# Reshaping an antibody interface against riboflavin kinase

The target was riboflavin kinase from Devosia riboflavina: MGIRLSGCVIHGDKRGRKLGFPTANLSIAPGVELPPDGVYSCIVWLPGQTTHHGATASVGNNPTFDDVKERRVEIYIHDFDGTLYGHELNICLLTRLRDMRRFSGLDDLTGQTERDVAQSRAMLAHHALTGLLP

The starting binder was an antibody Fv: VH: QVQLVESGGGVVQPGRSLRLSCTASGFTFSDWGMHWVRQAPAKGLEWVAVISWDGDDKWYADSVKGRFTFSRDNSQDTLYLQLNSLRPEDTAVYYCARTGIYWSDYSFDYWGQGTMVTVSS VL: AIRMTQSPSSFSASTGDRVTITCRASQDISKYVAWYQQKSGKAPKFLIYRASTLQSGVPSRFSGSGSGTDFTLTINSLQSEDFATYYCQQYDTYPLTFGQGTRVEIT

Structure prediction before any mutation:
């Protein structure tokens, strides 16, 4: 069920925190095949925990000047307001909610993000996810 | 609607400097990352530099690194490109272009009409 | 840097023709290709992003396809306003790079 990924949390985008959706950016190991770009309903296991949290993830590119090109996975963990920088996260991408799109501005982005999170929560409420392990 | 207008181009001798400006209107400028792209006469397009929405992060093509400085003034909705130590191969029309915002696609959706820089003796 | 190679460099066409322009990347860039139209003396105009998504306001006769290294722009039933130079651009990896351009001329 779903696509399992793991990665180390690197610096998040300060823009997401300003918009009320603080995200964790994951560094995914080279050679790992990512699913199609888009926004996903997903679950995440925090460090040292066997229970999961609901989340909404963005899989896409953000061109970088790093020596190694990495496709970015950014995760908004529902109902979580903690610090995960430098920690390893395990996630499971469940349902692809939509393609990536362009936005006319931050109000458009914020509105879409609210809808994505609402849709993610609804999808997770329908899934029997009890007992899933990292 | 969205409008980008470059200015500050001109004819200068090699080794001299110019400062290009790009004035934005029709959108909330401080929310968007911006680029400079140039086009030599009768040639293709070359990416020059990018600046983040807040101006904190900047990156340059190798051909201009150390000579060009990209900045922005979000209170005046204006980009600046300082062109130092100009060379004949810097001769081009310089365009500013807007990229996507957070969680978006980062292709260039709006371009200015360009300003011409000619470097010759 | 990722090299983007367009073909052909130019060709002549008539209104109503189906035009296909190809773009090849020197390495896998997934779907991160944009296409721009440039008329003489004007700035580039945004047509397509992510290989196949039309920008709002672009006529439906334009389409894009491809993934990985090989991409195409197709103009189905060429119109008089479509005579221009077309550029592909990768935005997968810095430095961002453009194809050399394909000039579509009237016969």
């Amino acid at each position: 069920m779903g696509i399992r990924l793991s990665g180390c949390v690197i610096h998040g985008d300060k823009r997401g925190r300003k918009l009320g959706f603080p995200t964790a950016n994951l560094s995914i190991a080279p050679g790992v095949e990512l699913p199609p770009d888009g926004v996903y309903s997903c679950i995440v296991w925090l460090p040292g925990q066997t229970t999961h949290h609901g989340a909404t993830a963005s899989v896409g590119n953000n061109p970088t000047f790093d020596d190694v090109k990495e496709r970015r996975v950014e995760i908004y963990i529902h109902d979580f307001d903690g610090t995960l920088y430098g920690h390893e996260l395990n996630i499971c991408l469940l349902t692809r909610l939509r393609d990536m799109r362009r936005f006319s501005g931050l109000d458009d982005l914020t509105g879409q993000t609210e809808r994505d999170v609402a849709q993610s929560r609804a999808m997770l409420a329908h899934h029997a996810l009890t007992g899933l392990l990292p | 609607q969205v409008q980008l207008v470059e200015s500050g181009g001109g004819v200068v001798q090699p080794g001299r400097s110019l400062r290009l400006s790009c004035t934005a209107s029709g959108f909330t400028f401080s929310d968007w990352g911006m680029h400079w792209v140039r086009q030599a006469p009768a040639k293709g397009l070359e990416w020059v530099a990018v600046i983040s929405w807040d101006g904190d992060d900047k990156w340059y093509a190798d051909s201009v690194k150390g000579r060009f400085t990209f900045s922005r003034d979000n209170s005046q909705d204006t980009l600046y490109l300082q062109l130092n130590s100009l060379r004949p191969e810097d001769t081009a029309v310089y365009y500013c272009a807007r990229t996507g915002i957070y969680w978006s696609d980062y292709s260039f959706d709006y371009w200015g009409q360009g300003t011409m820089v000619t470097v010759s003796s | 840097a990722i090299r983007m190679t367009q073909s052909p460099s130019s060709f002549s066409a008539s209104t109503g023709d189906r035009v296909t322009i190809t773009c090849r990347a020197s390495q896998d860039i997934s779907k991160y290709v944009a296409w721009y139209q440039q008329k003489s003396g004007k700035a580039p105009k945004f047509l397509i992003y992510r290989a196949s998504t039309l920008q709002s306001g672009v006529p439906s006769r334009f389409s894009g396809s491809g993934s990985g290294t090989d991409f195409t722009l197709t103009i189905n039933s060429l119109q008089s306003e479509d005579f221009a130079t077309y550029y592909c651009q990768q935005y997968d990896t810095y430095p961002l790079t453009f194809g050399q351009g394909t000039r579509v001329e009237i016969t």

Numbering runs sequentially along each chain. Binder residues carry the prefix VH or VL, and all others belong to the target.

The site consisted largely of loops. In the starting model, CDR-H3 reached toward Ser58, Glu74 and the hydrophobic Phe103, Leu106 and Leu109. Both antibody chains surrounded Arg102 and laid aromatic rings against the loop bearing Pro63 and Phe65, while binder aspartates paired with Lys14 and Lys69.

All structures and binding effects described here were computed, and none is an experimental finding. Each design was built on the best one so far, called the baseline, and compared with it.

## The aromatic contacts

Design 1 combined VH Trp32→Tyr + VH Tyr110→Ile + VL Arg50→Tyr + VL Tyr94→Trp. VH Trp32 had rested on target Ser104, and VH Tyr110 had no lasting contact. VL Arg50 had touched Met100 and hydrogen-bonded to its backbone, while VL Tyr94 lay against Pro63 and Phe65.

The swaps raised predicted affinity, and this design became the baseline. VH Tyr32 hydrogen-bonded to the backbone of target Ser104, and VL Tyr50 lay against Met100 and Arg101. VL Trp94 covered Pro63, Thr64 and Phe65, with a backbone-to-backbone hydrogen bond to Thr64. Its broader ring may have suited that loop, though this design alone could not assign credit.

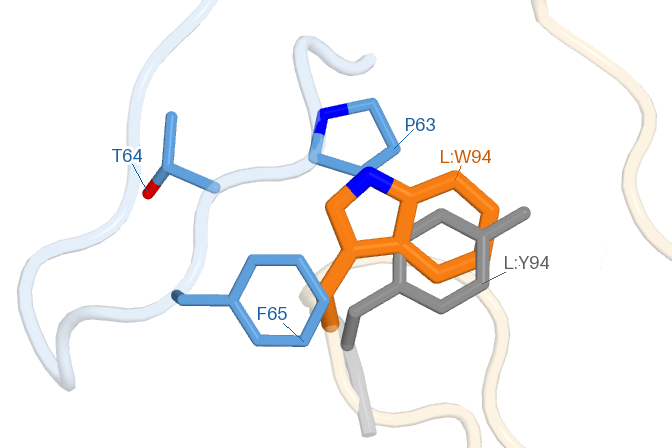
VL Tyr94→Trp beside Pro63, Thr64 and Phe65, with the old side chain gray, the new one orange and the target residues blue. Throughout, dashed lines are the polar contacts of just the one model drawn; the text goes by what most predictions agree on, which may be fewer bonds.

Design 2 made VH Trp103→Gln + VL Ile29→Gln. The tryptophan had contacted Ser58, Gly60, Arg72 and Glu74, hydrogen-bonding to the last, while the isoleucine only grazed Lys69.

The modelled complex was about as tight as before, so the baseline stayed. The binder shifted, and VH Gln103 hydrogen-bonded to Ser58 and the Asn61 backbone while touching Gly60, Asn62 and Met100. VL Gln29 found no steady partner. New polar contacts may have offset the loss of the ring.

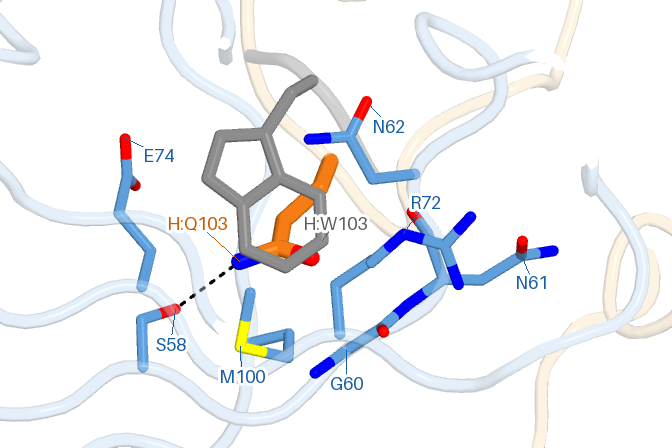
VH Trp103→Gln among target Ser58, Gly60, Asn61, Arg72 and Glu74.

Design 3 made the single reversal VL Trp94→Tyr, replacing the ring that spanned Pro63, Thr64 and Phe65.

Recognition was predicted to deteriorate sharply, and the swap was dropped. No reliable binding pose emerged. This suggested that the baseline depended on the larger indole ring, although tyrosine had been compatible with a pose in the starting sequence.

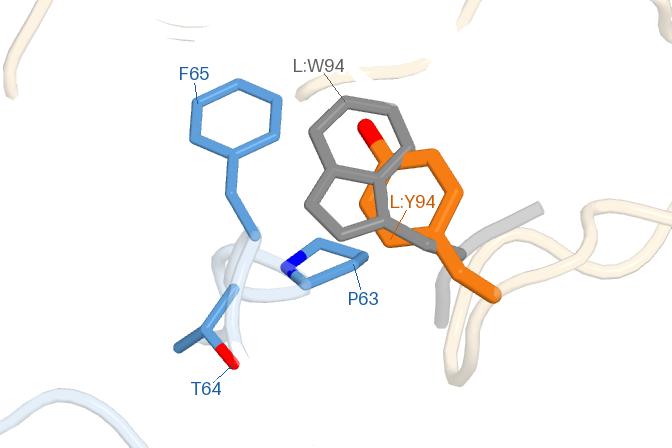
VL Trp94→Tyr with target Pro63, Thr64 and Phe65.

## Behind the contact surface

Design 4 introduced VH Val50→Ile + VH Ile110→Ser + VL Leu96→Ile. None of the old residues had consistently touched the target.

With these swaps, the modelled binder probably held the target less firmly, and they were set aside. VH Ile50 just reached Phe65, while VL Asp28 and VL Asp92 gained salt bridges to Lys69 and Arg71, respectively. VL Ala1 lost a hydrogen bond to Asp67, but the contacts offered no clear explanation.

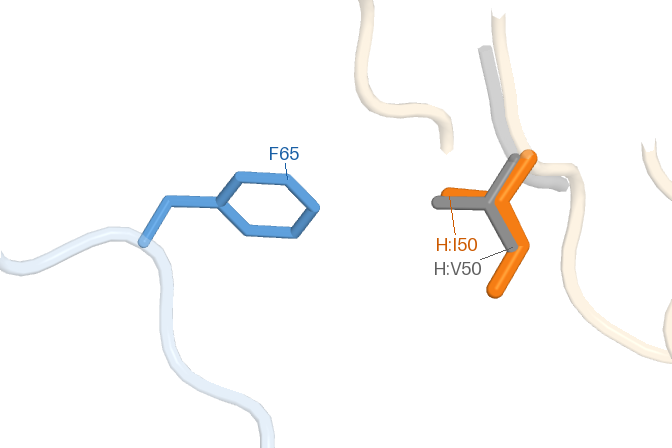
VH Val50→Ile near target Phe65.

Design 5 carried VH Val50→Phe + VH Thr99→Glu + VH Ile110→Ser. Of the old residues, only VH Thr99 had reached the target, brushing Arg102.

The combination lowered predicted affinity and was not kept. VH Glu99 also merely brushed Arg102, forming no salt bridge, and the other new residues made no steady contact. Elsewhere, VH Asp31 and VH Trp53 lost their hold on Arg15. A carboxylate that sheds water without gaining a partner is costly, which may have mattered here.

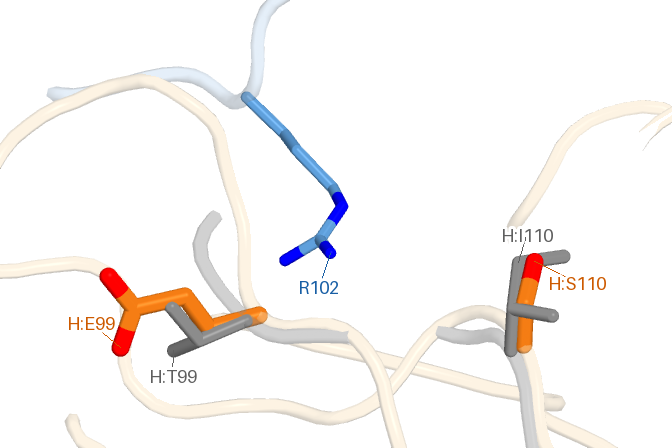
VH Thr99→Glu + VH Ile110→Ser, shown with target Arg102.

Design 6 combined VH Gly33→Ala + VH Val50→Ile + VH Ile110→Ser, all at positions without a regular target partner.

The complex was predicted to be looser, leaving the baseline in place. VH Ile50 settled against Phe65, but VH Tyr32 lost its bond to target Ser104, and VH Tyr102 lost contact with Ser58 and Met100. The added methyl groups may have nudged neighboring loops out of position.

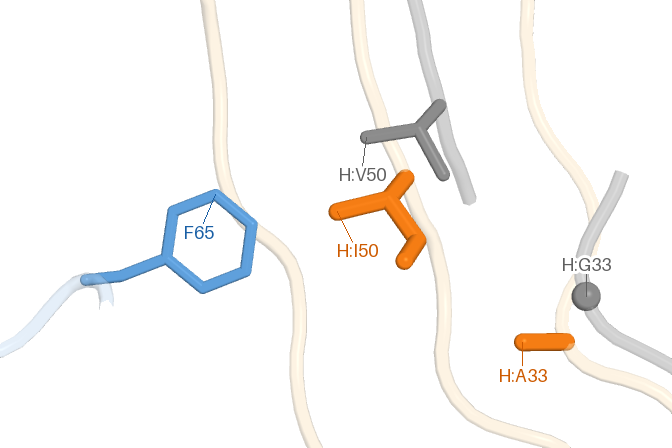
VH Val50→Ile + VH Gly33→Ala, shown with target Phe65.

Design 7 made VH Val50→Phe + VH Ile110→Ser, again replacing residues with no steady target contact.

Recognition was expected to improve, and the pair entered the baseline. Neither new residue engaged the target, though VL Asp92 gained a salt bridge to Arg71. The benefit was presumably indirect, perhaps through better support of the binding loops. Design 5 differed from this one only by VH Thr99→Glu, which identified the glutamate as its liability.

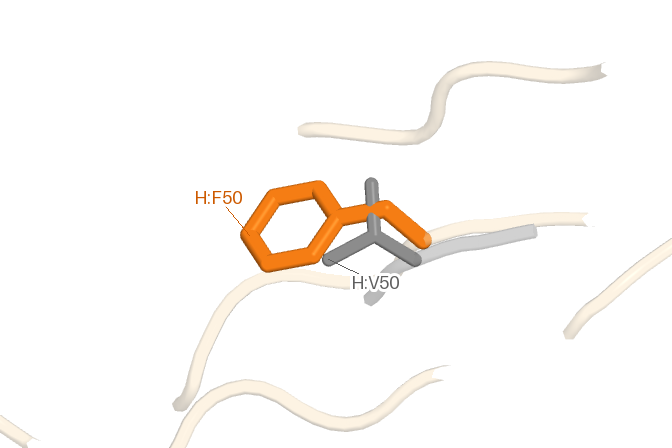
VH Val50→Phe, with no target residue close enough to draw.

## The second CDR loops and the light chain

Design 8 introduced VH Phe50→Ile + VL Ser30→Asp + VL Tyr50→Trp. VH Phe50 had no stable target contact, VL Ser30 had hydrogen-bonded to Lys69, and VL Tyr50 had skimmed Asp37 and Met100.

With these swaps, the binder held the target less firmly in the model, and the baseline stood. VL Trp50 spread over Met100, Arg101 and Arg102, while VH Ile50 found no partner. VL Asp30 formed a salt bridge with Arg71 but also approached Asp37, and VL Asp92 lost its own bridge to Arg71. Charge repulsion may have contributed, although no swap was isolated.

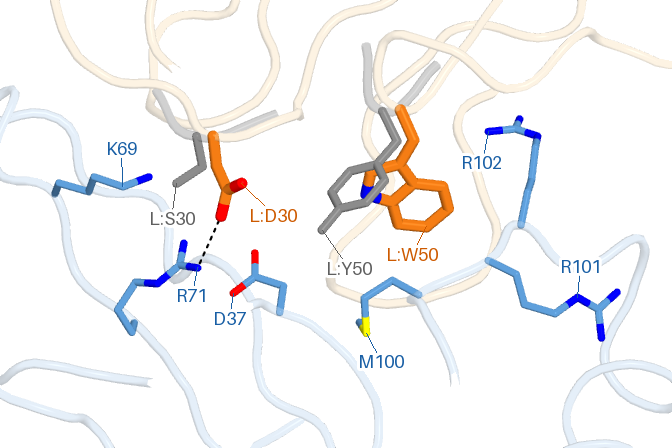
VL Ser30→Asp + VL Tyr50→Trp with target Asp37, Lys69, Arg71 and Met100 through Arg102.

Design 9 paired VH Phe50→Ile + VL Leu96→Pro. Neither old side chain had maintained contact with the target.

The pair lowered predicted affinity greatly and was discarded. The binder could not be placed with confidence. Proline restricts the backbone and removes an amide hydrogen, so it may have distorted the loop carrying VL Trp94. Losing the phenylalanine could also have contributed.

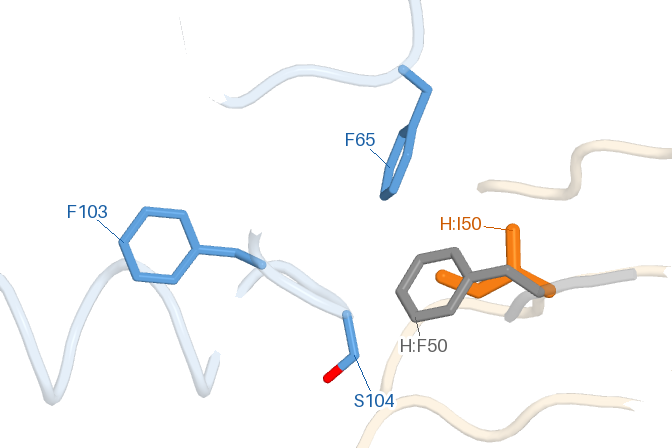
VH Phe50→Ile, with the old binder laid onto the new pose beside target Phe65, Phe103 and Ser104.

## CDR-H3 and the Arg102 loop

Design 10 made VH Thr99→Ser + VL Leu96→Ile. The threonine had lightly touched Arg102, and the leucine had no lasting contact.

The computed complex was slightly tighter, and both swaps were carried forward. The new residues met the target no more closely than the old ones. VH Trp53 gained a hydrogen bond to Asp13, while the links from VH Ser104 to Asn61 and from VL Asp92 to Arg71 disappeared. These exchanges did not explain the small gain.

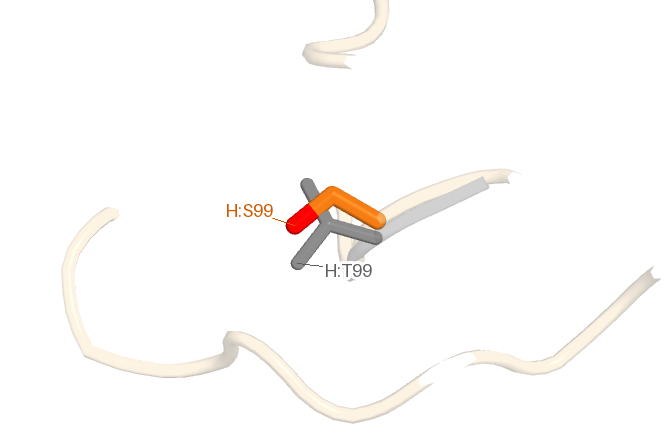
VH Thr99→Ser, with no target residue within drawing range.

Design 11 made VH Ile101→Val. The isoleucine had rested against Phe103, Gly105 and Leu106, with its backbone hydrogen-bonded to Arg15.

Recognition was predicted to continue essentially unaltered, and the baseline kept isoleucine. Valine preserved those contacts except for Leu106. Elsewhere, backbone bonds to Asn61 and Arg102 appeared as the salt bridges to Lys14 vanished. The extra methyl group seemed to offer little net benefit.

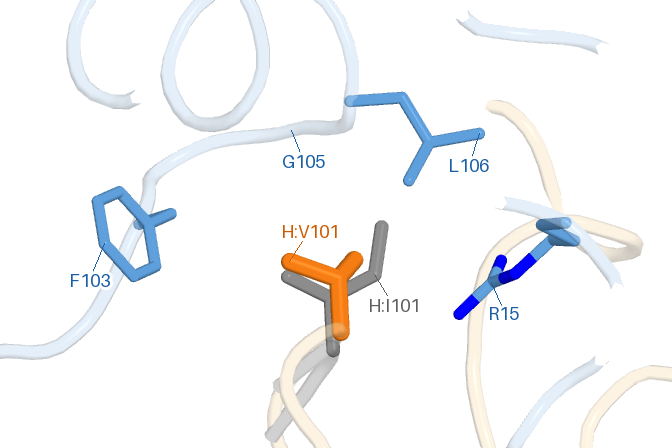
VH Ile101→Val among target Arg15, Phe103, Gly105 and Leu106.

Design 12 introduced VH Ser99→Trp at the base of CDR-H3, where serine had only grazed Arg102.

With this swap, the binder was predicted to hold the target far less firmly, so serine stayed. No dependable pose was found. The bulky indole probably could not fit without rearranging the loop.

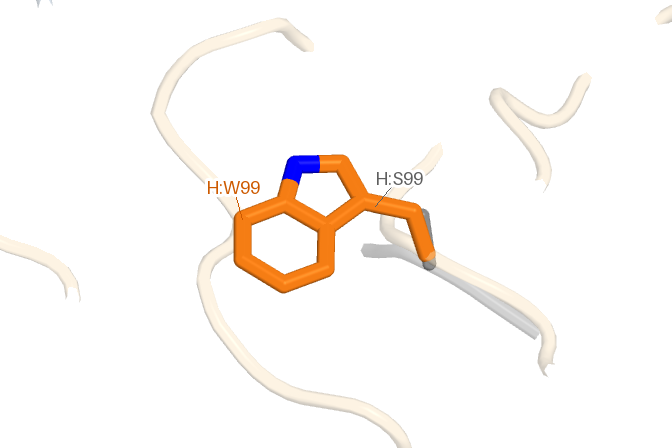
VH Ser99→Trp, with no target residue near enough to show.

Design 13 combined VH Phe50→Ile + VL Tyr50→Lys. The phenylalanine had no steady target partner, while the tyrosine lay against Met100.

These swaps cut predicted affinity steeply and were not adopted. VH Ile50 touched Phe65, and VL Lys50 made a salt bridge to target Asp99 and a hydrogen bond to the Met100 backbone. However, VH Trp103 lost Arg72 and VH Tyr106 lost Pro63. The new charge pair may have been poor compensation for lost aromatic packing, though either swap could have been responsible.

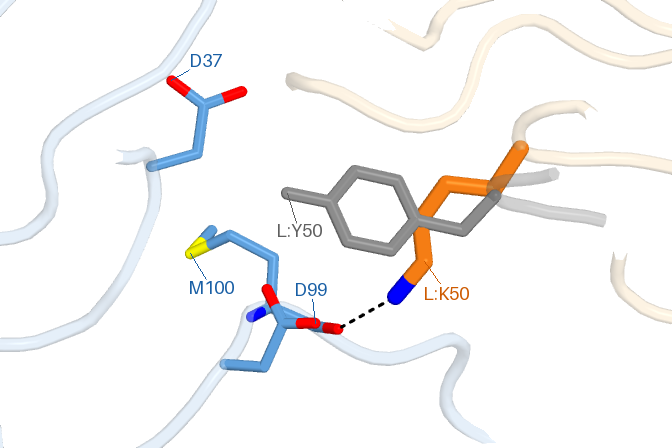
VL Tyr50→Lys near target Asp37, Asp99 and Met100.

Design 14 made VH Ser99→Gly, removing a side chain at the margin of contact with Arg102.

The complex was predicted to be tighter, and this became the baseline. The backbones of VH Gly99 and VH Ser107 now hydrogen-bonded to Arg102, and VH Ser104 regained its bond to Asn61, although VH Ile101 drew away from Phe103 and Leu106. Glycine's small size and flexibility probably let the backbone approach the arginine. Limited room would also fit the results with glutamate, serine and tryptophan.

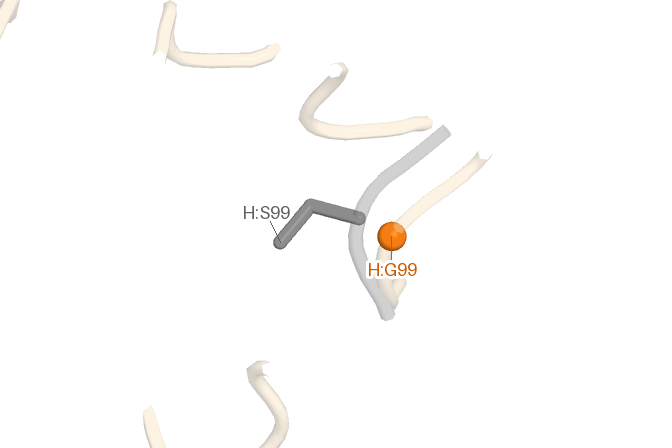
VH Ser99→Gly, with no target residue close enough to include.

Design 15 carried VH Trp59→Leu + VH Tyr102→Trp. VH Trp59 had leaned on Phe65. VH Tyr102 had hydrogen-bonded to Ser58 and Glu74 while nestling against Met100, Phe103 and Leu109.

With this pair, the modelled binder held the target less firmly, and the baseline remained. Both replacements kept the hydrophobic contacts, but VH Trp102 lacked the hydrogen bonds, and VH Trp103 lost its own bond to Glu74. The missing tyrosine hydroxyl was a plausible cause, though the smaller leucine could have shared the blame.

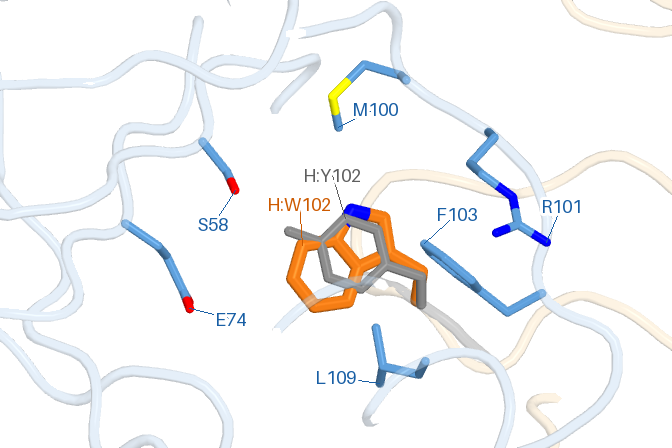
VH Tyr102→Trp among target Ser58, Glu74, Met100, Phe103 and Leu109.

## The whole interface

Design 14 was the best overall, with predicted binding far better than at the start. It carried VH Trp32→Tyr + VH Val50→Phe + VH Thr99→Gly + VH Tyr110→Ser + VL Arg50→Tyr + VL Tyr94→Trp + VL Leu96→Ile.

Its sequence was: VH: QVQLVESGGGVVQPGRSLRLSCTASGFTFSDYGMHWVRQAPAKGLEWVAFISWDGDDKWYADSVKGRFTFSRDNSQDTLYLQLNSLRPEDTAVYYCARGGIYWSDYSFDSWGQGTMVTVSS VL: AIRMTQSPSSFSASTGDRVTITCRASQDISKYVAWYQQKSGKAPKFLIYYASTLQSGVPSRFSGSGSGTDFTLTINSLQSEDFATYYCQQYDTWPITFGQGTRVEIT

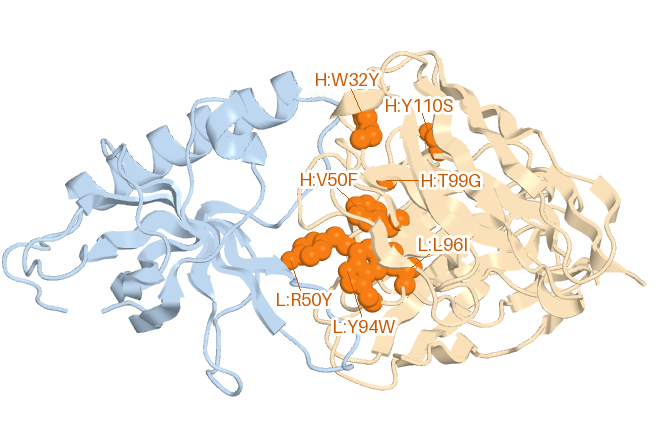
The final complex, with the target pale blue, the binder pale orange and the side chains that differ from the start as orange spheres.

The predictions favored aromatic side chains matched to their surroundings: a broad VL Trp94 across Pro63 to Phe65, and VH Tyr102 combining hydrophobic packing with hydrogen bonds to Ser58 and Glu74. Tyrosines at VH 32 and VL 50 also featured, though neither was tested alone. Target Arg102 was the other hub, held by the charges of VH Asp105 and VH Asp109, the rings of VL Phe46 and VL Tyr49, and the backbones of VH Gly99 and VH Ser107. Binder aspartates met Lys14 and Lys69 at the edges.

Behind the surface, the models preferred glycine at VH 99 and the pairing of VH Phe50 with VH Ser110. They tolerated valine at VH 101 and, in one combination, glutamine at VH 103. They argued most directly against tryptophan or glutamate at VH 99 and a return to tyrosine at VL 94. VH Ile50, VH Trp102, VL Asp30, VL Lys50 and VL Pro96 appeared only in designs predicted to be weaker, but always alongside other swaps, so the case for avoiding each was less certain.